Scientist: The target is an SRPBCC domain-containing protein from a Saprospiraceae bacterium, and the binder is a 94-residue minibinder. Everything said here about structure or binding comes from computed predictions, not from measurements.
Target sequence: MNLPEQIHKEIHIRATCWQVWKVLTDPVLMVEWMGDPEMHLSVEADWRVGGRILIRGHHHTWFENKGNVVVFQPPFRLIYNQLNTLSRLPGLPENYTSLDFQIFSESTESGMSLTIRNFPTDSIYRHYDFYWQGTLHYLKRLAEGLV
Starting binder sequence: KFKVLKFDDDDDNISLKELQELFEEGEEQLKELMEEAKKEYKELSEEDRKEYLEEVKEVWNELYDVLYKIQNRIIEKGGPRPSTVFYFPEEYLQ

Computed backbone of the complex, before any changes:
Amino acid sequence: MNLPEQIHKEIHIRATCWQVWKVLTDPVLMVEWMGDPEMHLSVEADWRVGGRILIRGHHHTWFENKGNVVVFQPPFRLIYNQLNTLSRLPGLPENYTSLDFQIFSESTESGMSLTIRNFPTDSIYRHYDFYWQGTLHYLKRLAEGLV
Amino acid sequence: KFKVLKFDDDDDNISLKELQELFEEGEEQLKELMEEAKKEYKELSEEDRKEYLEEVKEVWNELYDVLYKIQNRIIEKGGPRPSTVFYFPEEYLQ
């Protein structure tokens, strides 16, 4: 009934911070870990503070996540926000969900955390919790496979 | 009214193929829930729609909980990403 104010997930990745950063931010690689080929994902990202991020896909229906870069500090910190057009919420700041990625050294390898904040509805919270639980693992798998 | 797939998370011998089949079943149940709910929602009065949406959200949440568990088991077995398109009940029914 009562939902947490944020989602926090951590993983260990057997790759360097720059290798993880590349996987996290290269649009060609992002389409590989963010979904499966049937979704026909596309990512357009202007990696600068205030730059636009657009993630589009299709599986049974079209969806689009629109947002902006809030923090871009390679290879350690990426924050962007997003609003999924399927929610049909107006484009007001209170309706954007924030994704905060932090990468840190663990010996010669990396840790990464993801903190997700601001859920206009409980359905949006449930979606982010489910989606990123799996997606971080596929990001990890891709980063480790490139080493 | 709507059926929610049962999943025994304690079954250590379940195969990746079985997990993938269960995930597909759960996703189909989610799709059926939302499509049937949309039809009924349109025919309800505004007073009844609010309560109906909450009933739909309860089933939707149960399916998500089951799918969450199955997804974790697929990950444990090294399986490929299952299909993940989801609906937002608050928006989709309108």

Scientist: That starting binder is the first reference. One candidate combines two edits, Gln71 to Asp on the binder's second helix and Pro80 to Ser in the loop after it. How does it fare?

Colleague: It is predicted to diminish binding greatly, so the reference stays. Gln71 hydrogen-bonds through its side chain to the backbone of the target's Phe130 and packs against that ring; Asp71 keeps only the packing. Pro80 makes a backbone hydrogen bond to the target's Tyr138, which Ser80 loses. The salt bridge from binder Lys57 to target Asp122 disappears too. The lost polar contacts probably matter, though the two edits can't be separated.

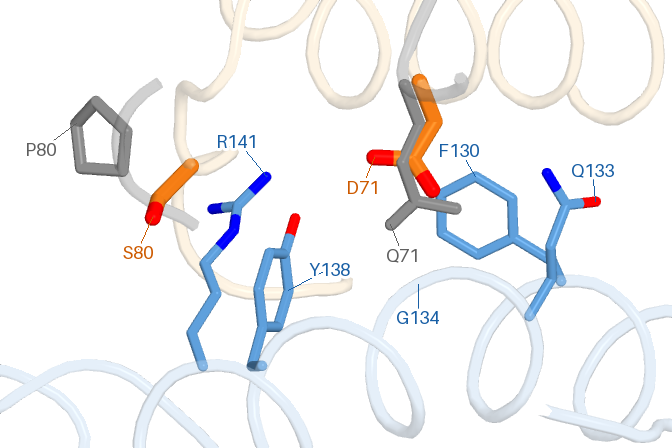
Close-up of Gln71 to Asp and Pro80 to Ser, with the old side chains gray, the new ones orange, and the target's Phe130, Gln133, Gly134, Tyr138 and Arg141 blue. The close-ups each come from a single predicted structure, whose polar contacts are dashed; the text counts only contacts that most of the models share.

Scientist: Next, Tyr68 to Glu on helix 2, with Arg81 to Lys in the loop.

Colleague: This pair is predicted to boost binding, and it becomes the new reference. Tyr68 packs on the target's Asp129, Phe130 and Gln133 and hydrogen-bonds to Gln133. Glu68 still touches Phe130 and Gln133, but now forms a salt bridge with the target's Arg126. Lys81 gives up Arg81's hydrogen bond to the backbone of Trp33, yet keeps the one to Thr135 and gains contact with Met34. An acid facing Arg126 is a sensible match of charges, but neither edit can be credited alone.

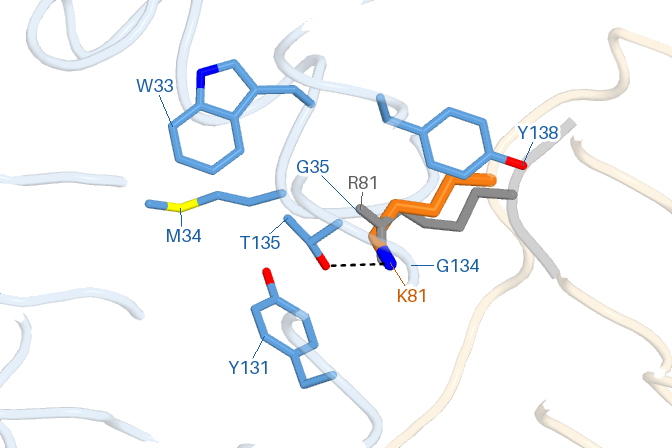
Close-up of Arg81 to Lys, with the target's Trp33, Met34, Gly35, Tyr131, Gly134, Thr135 and Tyr138.

Scientist: The following candidate has Tyr64 to Glu on helix 2 and Gly78 to Pro at the start of the loop.

Colleague: It is predicted to diminish binding greatly, and the reference is unchanged. In the reference, Tyr64 packs on the target's Phe130, and Gly78 makes a backbone hydrogen bond to Arg141. The model can't place either replacement with confidence, so there are no new contacts to read. Swapping an aromatic ring for a charge beside Phe130 looks unfavorable, but proline could be just as much to blame.

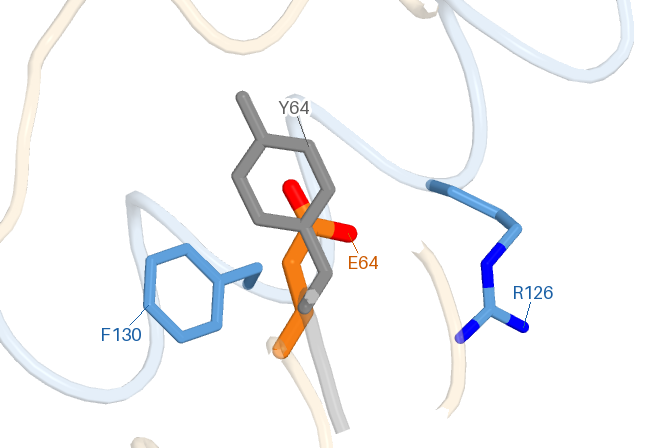
Close-up of Tyr64 to Glu, with the target's Arg126 and Phe130.

Scientist: Now two edits on helix 2: Asn61 to Glu, and the recently introduced Glu68 to Asn.

Colleague: Together they are predicted to diminish binding, so Glu68 stays in the reference. Asn61 hardly reaches the target, whereas Glu61 forms a salt bridge with Arg126. Against that, Asn68 loses its own salt bridge to Arg126 and its contact with Gln133, and binder Asp65 lets go of Arg126 as well. One acid now pairs with that arginine where two did before, which may explain the drop.

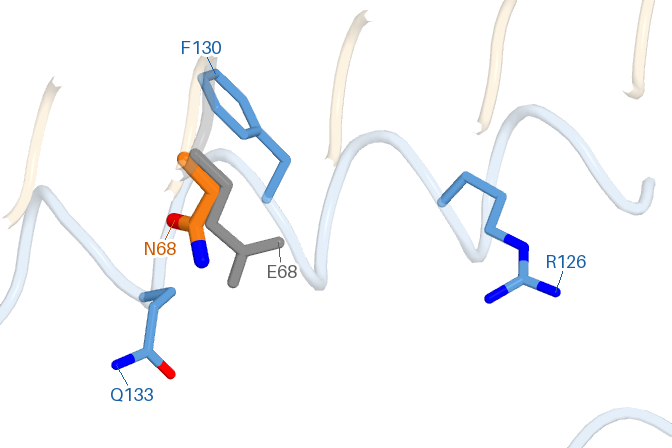
Close-up of Glu68 to Asn, with the target's Arg126, Phe130 and Gln133.

Scientist: What about two loop edits, Gly79 to Phe and Tyr87 to Ser?

Colleague: Binding is predicted to diminish greatly, and the reference holds. Gly79 offers backbone hydrogen bonds to the target's Tyr138 and Arg141; Phe79 packs on both residues but makes neither bond. Tyr87 has only a marginal contact with His60, and Ser87 has none that lasts. Binder Glu27 and Lys57 also lose their polar contacts with His59 and Asp122. A bulky ring in place of glycine may be what disturbs the fit.

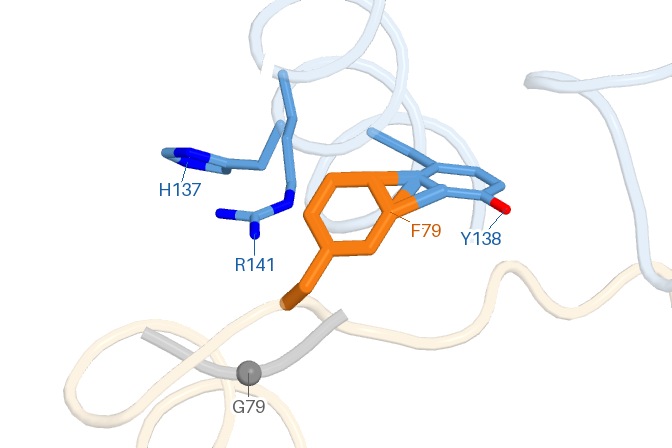
Close-up of Gly79 to Phe, the old binder laid onto the new pose, with the target's His137, Tyr138 and Arg141.

Scientist: Another candidate changes helix 2 twice: Lys57 to Met and Ile75 to Lys.

Colleague: It is predicted to diminish binding, and the reference stays. Lys57 forms a salt bridge with the target's Asp122, while Met57 packs on Ser123 instead. Position 75 touches His137 and Tyr138 before and after. The lost charge pair at Asp122 is one plausible cause; the other is a charged lysine where a greasy isoleucine sat.

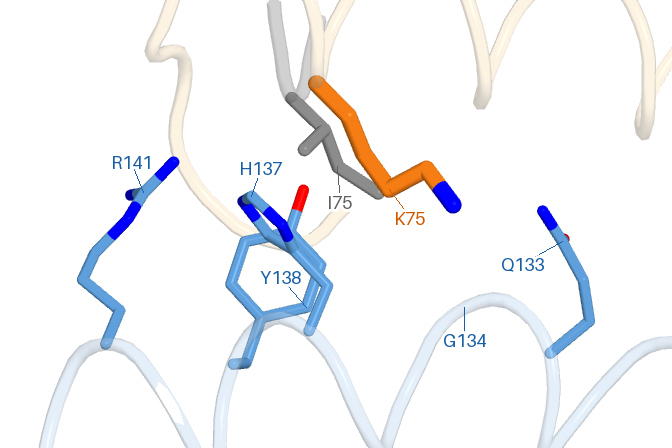
Close-up of Ile75 to Lys, with the target's Gln133, Gly134, His137, Tyr138 and Arg141.

Scientist: Then Gly79 to Thr, paired with Phe88 to Trp, which sits in the loop before the last helix.

Colleague: The pair is predicted to diminish binding; nothing is carried forward. Thr79 hydrogen-bonds to the target's Arg141 through its side chain, but the backbone bonds of Gly79 to Tyr138 and Arg141 are gone. Phe88 fills a pocket lined by Asn84, Leu86, Ser87, Ser123, Ile124 and His127. Trp88 keeps most of it, loses Ser87 and gains a hydrogen bond to the backbone of Ser123. Perhaps the lost glycine contacts outweigh that gain, but the candidate doesn't isolate them.

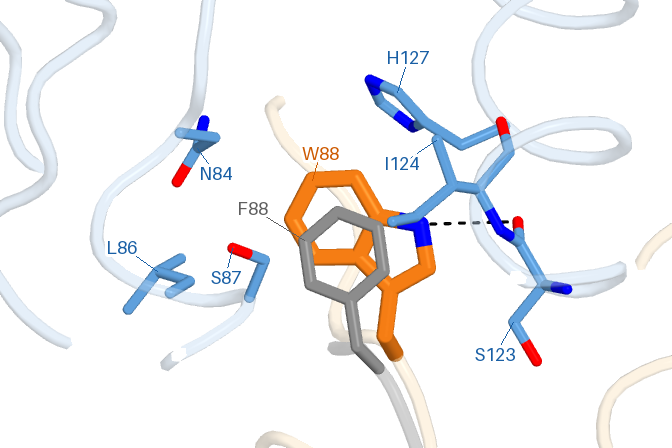
Close-up of Phe88 to Trp, with the target's Asn84, Leu86, Ser87, Ser123, Ile124 and His127.

Scientist: Two more loop edits: Lys81 to Asp and Val85 to Trp.

Colleague: Predicted binding is greatly diminished, and the reference remains. Lys81 packs on the target's Met34, Gly35, Thr135 and Tyr138 and hydrogen-bonds to Thr135; Asp81 keeps only Tyr138. Val85 rests on His59, His60 and Phe63, while Trp85 leaves both histidines for Asn65, Asn84, His127 and Tyr131. The shorter, oppositely charged aspartate probably can't replace the lysine, though the large tryptophan may also contribute.

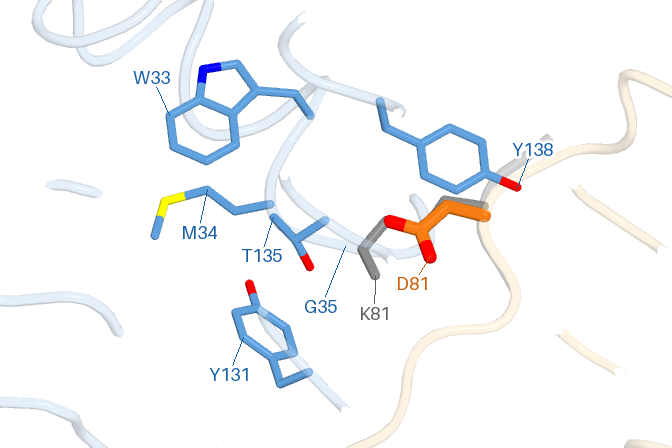
Close-up of Lys81 to Asp, with the target's Trp33, Met34, Gly35, Tyr131, Thr135 and Tyr138.

Scientist: A milder-looking pair is Ile75 to Val and Gly78 to Ser.

Colleague: Even so, it is predicted to diminish binding, and the reference is kept. Val75 still packs on the target's His137 and Tyr138, and Ser78 still makes the backbone hydrogen bond to Arg141. Elsewhere, Glu68 loses Gln133 and Val85 loses His59, while Tyr64 gains Arg126. Those shifts don't clearly explain the result.

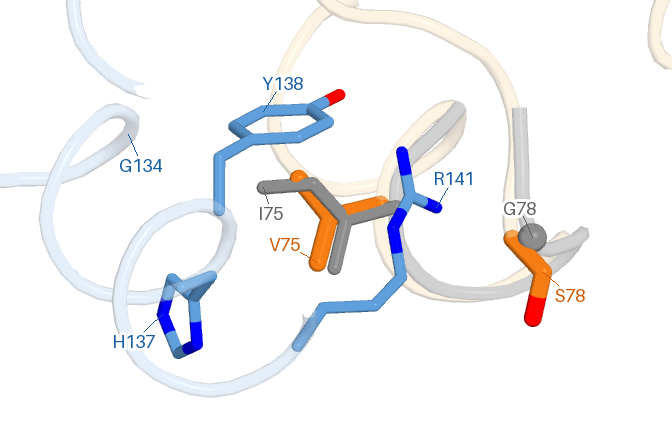
Close-up of Ile75 to Val and Gly78 to Ser, with the target's Gly134, His137, Tyr138 and Arg141.

Scientist: How about Glu27 to Ser on helix 1, with Phe88 to Tyr?

Colleague: Binding is predicted to hold about level, so the reference isn't replaced. Glu27 hydrogen-bonds to the target's His59 and His60, and Ser27 only grazes His60. Tyr88 keeps every packing contact of Phe88. Binder Tyr64 also picks up Arg126 and His127, which may offset what is lost at position 27.

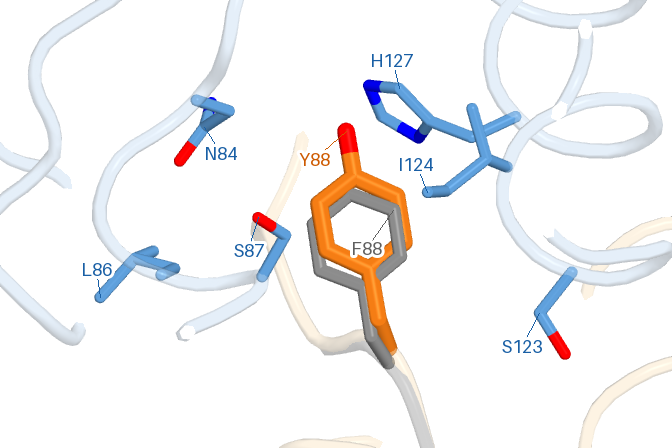
Close-up of Phe88 to Tyr, with the target's Asn84, Leu86, Ser87, Ser123, Ile124 and His127.

Scientist: Back in the loop, consider Lys81 to Trp with Ser83 to Ala.

Colleague: This candidate is predicted to diminish binding, leaving the reference in place. Trp81 still hydrogen-bonds to the target's Thr135 and reaches more residues than Lys81, adding Asp36, Met39 and Tyr131. Ser83, however, hydrogen-bonds to Asp36 and packs on Met39 and His59; Ala83 has just Tyr131. Alanine's lack of a polar side-chain group is a likely factor, but the bulk at position 81 can't be ruled out.

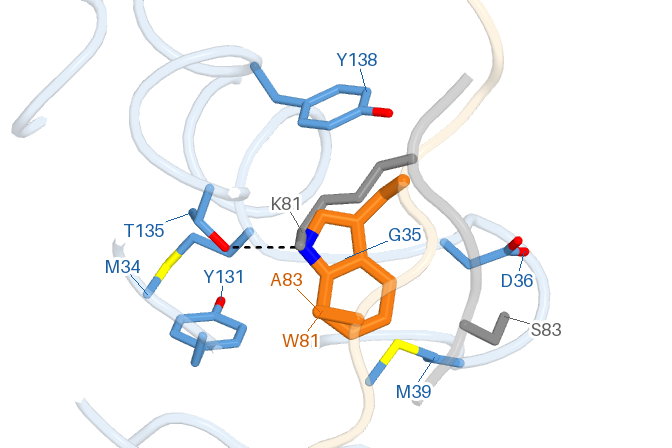
Close-up of Lys81 to Trp and Ser83 to Ala, with the target's Met34, Gly35, Asp36, Met39, Tyr131, Thr135 and Tyr138.

Scientist: The next candidate puts rings at the end of helix 2: Ile74 to Trp and Ile75 to Tyr.

Colleague: It is predicted to diminish binding, and the reference doesn't move. Position 74 has only a glancing contact with the target's Tyr138 either way. Tyr75 keeps His137 and Tyr138 and adds Arg141. Yet Gly78 loses its backbone hydrogen bond to Arg141, and Ser83 loses its bond to Asp36. The added bulk may push the neighboring loop out of place.

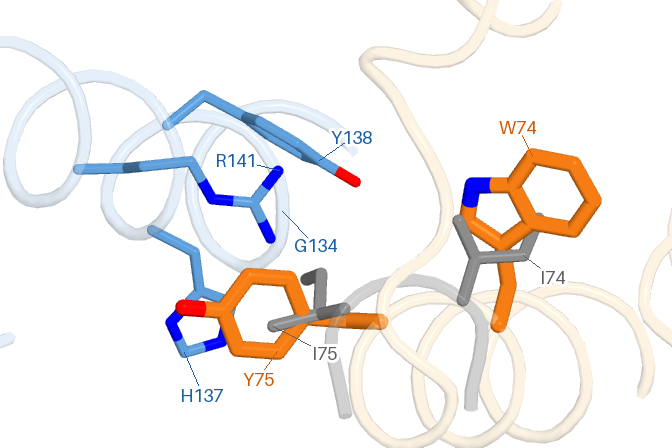
Close-up of Ile75 to Tyr and Ile74 to Trp, with the target's Gly134, His137, Tyr138 and Arg141.

Scientist: And Leu67 to Arg on helix 2, together with Lys81 to Thr?

Colleague: Again binding is predicted to diminish, with no change of reference. Arg67 still packs on the target's Phe130, as Leu67 does. Thr81 loses Met34, Gly35 and the hydrogen bond to Thr135, keeping Gly134 and a backbone hydrogen bond to Tyr138. Threonine is shorter than lysine and uncharged, which could account for the lost reach; the new charge at position 67 is a second suspect.

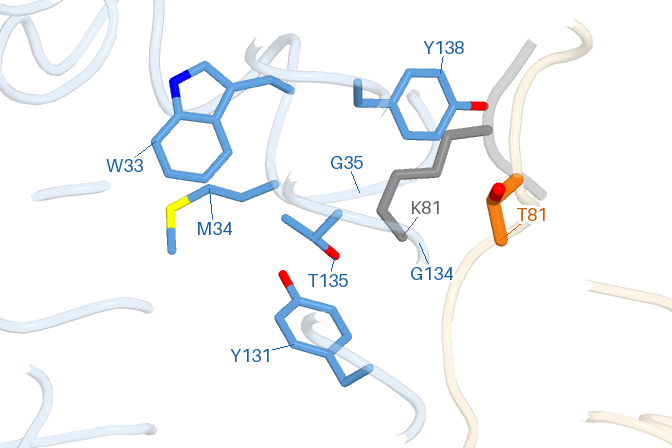
Close-up of Lys81 to Thr, with the target's Trp33, Met34, Gly35, Tyr131, Gly134, Thr135 and Tyr138.

Scientist: Now Phe86 to Ile in the loop and Glu91 to Gln on the last helix.

Colleague: These edits are predicted to boost binding, and both enter the reference. Phe86 packs on the target's His127; Ile86 touches His127, Phe63 and Leu86. Glu91 lies against Ser87 and Arg88, and Gln91 keeps both while adding a backbone hydrogen bond to Arg88. The isoleucine's wider greasy contact is a reasonable explanation, but the two edits aren't tested apart.

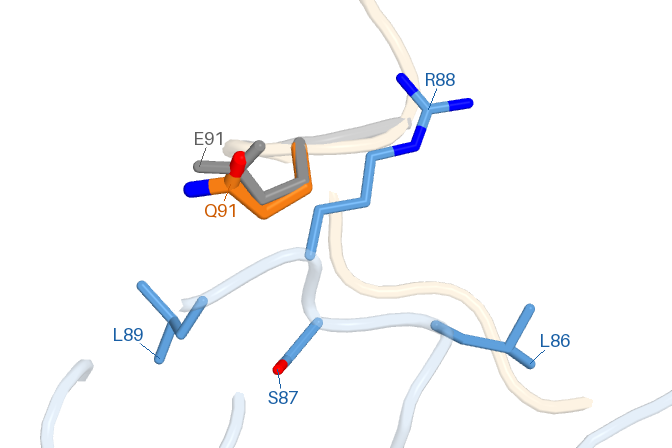
Close-up of Glu91 to Gln, with the target's Leu86, Ser87, Arg88 and Leu89.

Scientist: Phe88 to Tyr comes up again, this time with Ser15 to Thr in a loop.

Colleague: Predicted binding is essentially unchanged, so the reference stands. Position 15 has no steady contact with the target before or after. Tyr88 loses Asn84 but keeps Leu86, Ser87, Ser123, Ile124 and His127. Tyrosine is still a large aromatic ring, which fits the small effect.

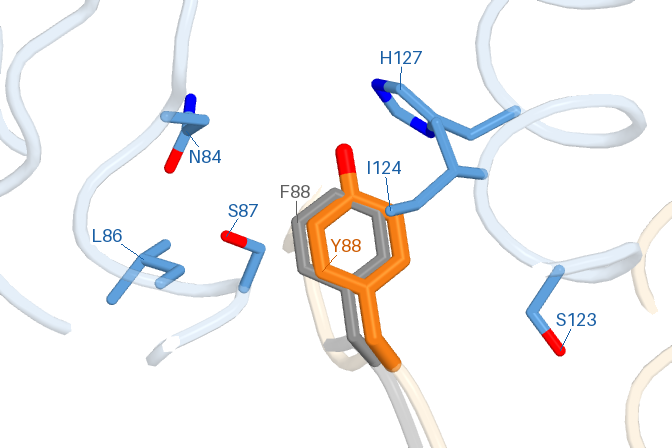
Close-up of Phe88 to Tyr, with the target's Asn84, Leu86, Ser87, Ser123, Ile124 and His127.

Scientist: What happens with Asp65 to Ser on helix 2 and Glu90 to Leu on the last helix?

Colleague: The pair is predicted to diminish binding greatly, and the reference is retained. Asp65 forms a salt bridge with the target's Arg126, which Ser65 can only brush. Glu90 packs on Thr121 and hydrogen-bonds to Ser123, despite sitting near the like-charged Asp122. Leu90 leaves Thr121 and reaches Ser123 through a backbone hydrogen bond and packing. Losing the charge pair at Arg126 is a likely contributor, with the share of each edit unknown.

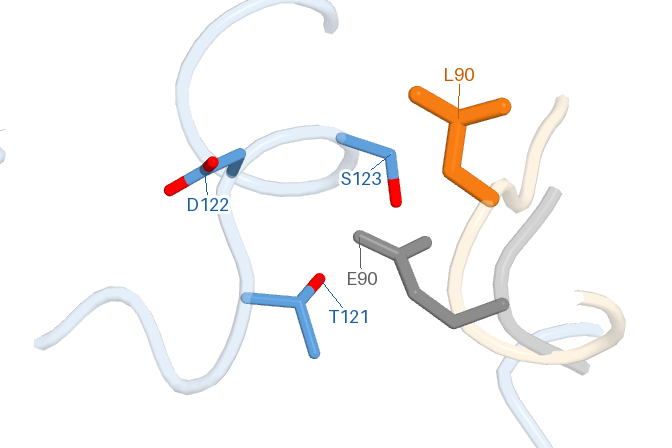
Close-up of Glu90 to Leu, with the target's Thr121, Asp122 and Ser123.

Scientist: Next, Ile75 to Met with Gly78 to Val.

Colleague: Binding is predicted to diminish greatly; the reference is untouched. Met75 keeps the target's His137 and Tyr138 and adds Gly134. Val78, though, loses Gly78's backbone hydrogen bond to Arg141. Gly79 loses its own bond to Arg141, Pro80 its bond to Tyr138, and Asn72 its bond to Gln133. Valine's extra bulk may unsettle this tight stretch of loop.

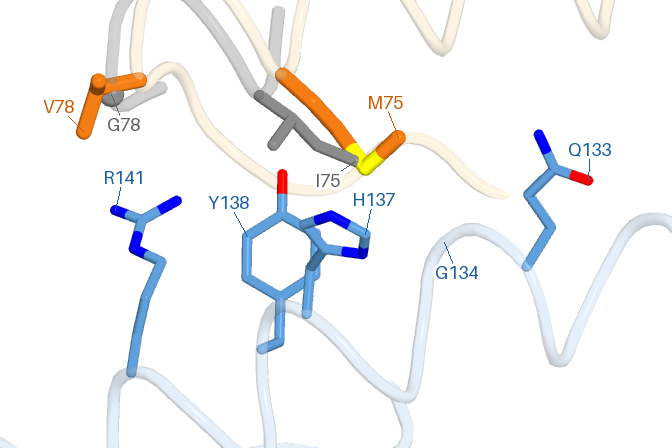
Close-up of Ile75 to Met and Gly78 to Val, with the target's Gln133, Gly134, His137, Tyr138 and Arg141.

Scientist: And Trp60 to Leu beside Asn61 to Asp, both on helix 2?

Colleague: Binding is predicted to stay about the same, and the reference is kept. Trp60 packs on the target's Ser123 and Arg126, while Leu60 has no steady contact. Asp61 gains a salt bridge with Arg126, where Asn61 hardly touches it. That new charge pair may compensate for the lost ring and for the weakened backbone contacts at Gly79 and Pro80.

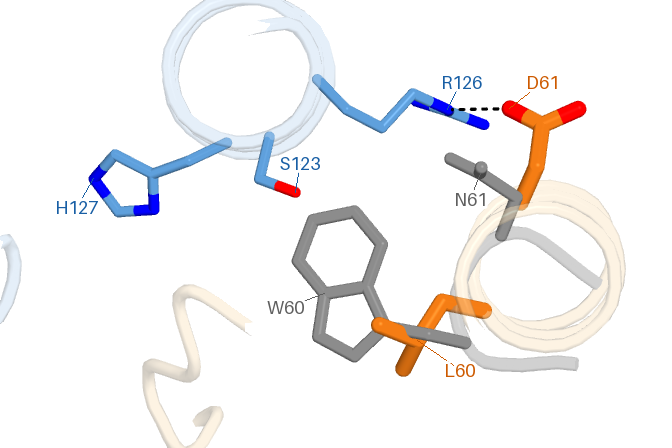
Close-up of Trp60 to Leu and Asn61 to Asp, with the target's Ser123, Arg126 and His127.

Scientist: Which design stands as the overall best?

Colleague: The reference carrying Tyr68 to Glu, Arg81 to Lys, Phe86 to Ile and Glu91 to Gln. It is predicted to bind far better than the starting design, with a confidently modelled interface.
Best design sequence: KFKVLKFDDDDDNISLKELQELFEEGEEQLKELMEEAKKEYKELSEEDRKEYLEEVKEVWNELYDVLEKIQNRIIEKGGPKPSTVIYFPEQYLQ

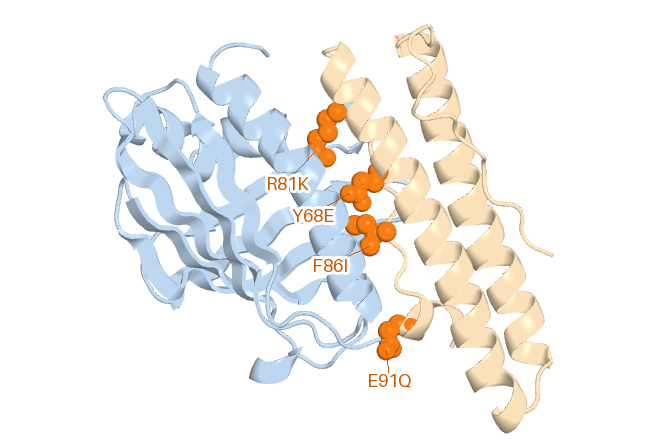
The whole final complex, target pale blue and binder pale orange, with the side chains that differ from the start as orange spheres.

Scientist: So what does this target want from a binder?

Colleague: The predictions favor acids facing the target's Arg126, at binder positions 65 and 68, and a lysine at 57 facing Asp122. Candidates that remove any of these do worse, though always alongside another edit. Position 81 seems to want a long, positively charged side chain near Thr135: Asp, Trp and Thr all appear in weaker candidates.

Position 88 wants a large aromatic ring. Phe and Tyr look interchangeable, while Trp is unresolved because it came with a change at Gly79. Isoleucine suits position 86 in the best design, and it looks the safest choice at 75, where Lys, Val, Tyr and Met all accompany losses.

The loop from 78 to 80 is best left as Gly-Gly-Pro, since every candidate that alters it is predicted to do worse. Avoid bulk there, and avoid giving up Tyr64, whose ring lies on Phe130. Because the edits came in pairs, these are leanings rather than proven rules.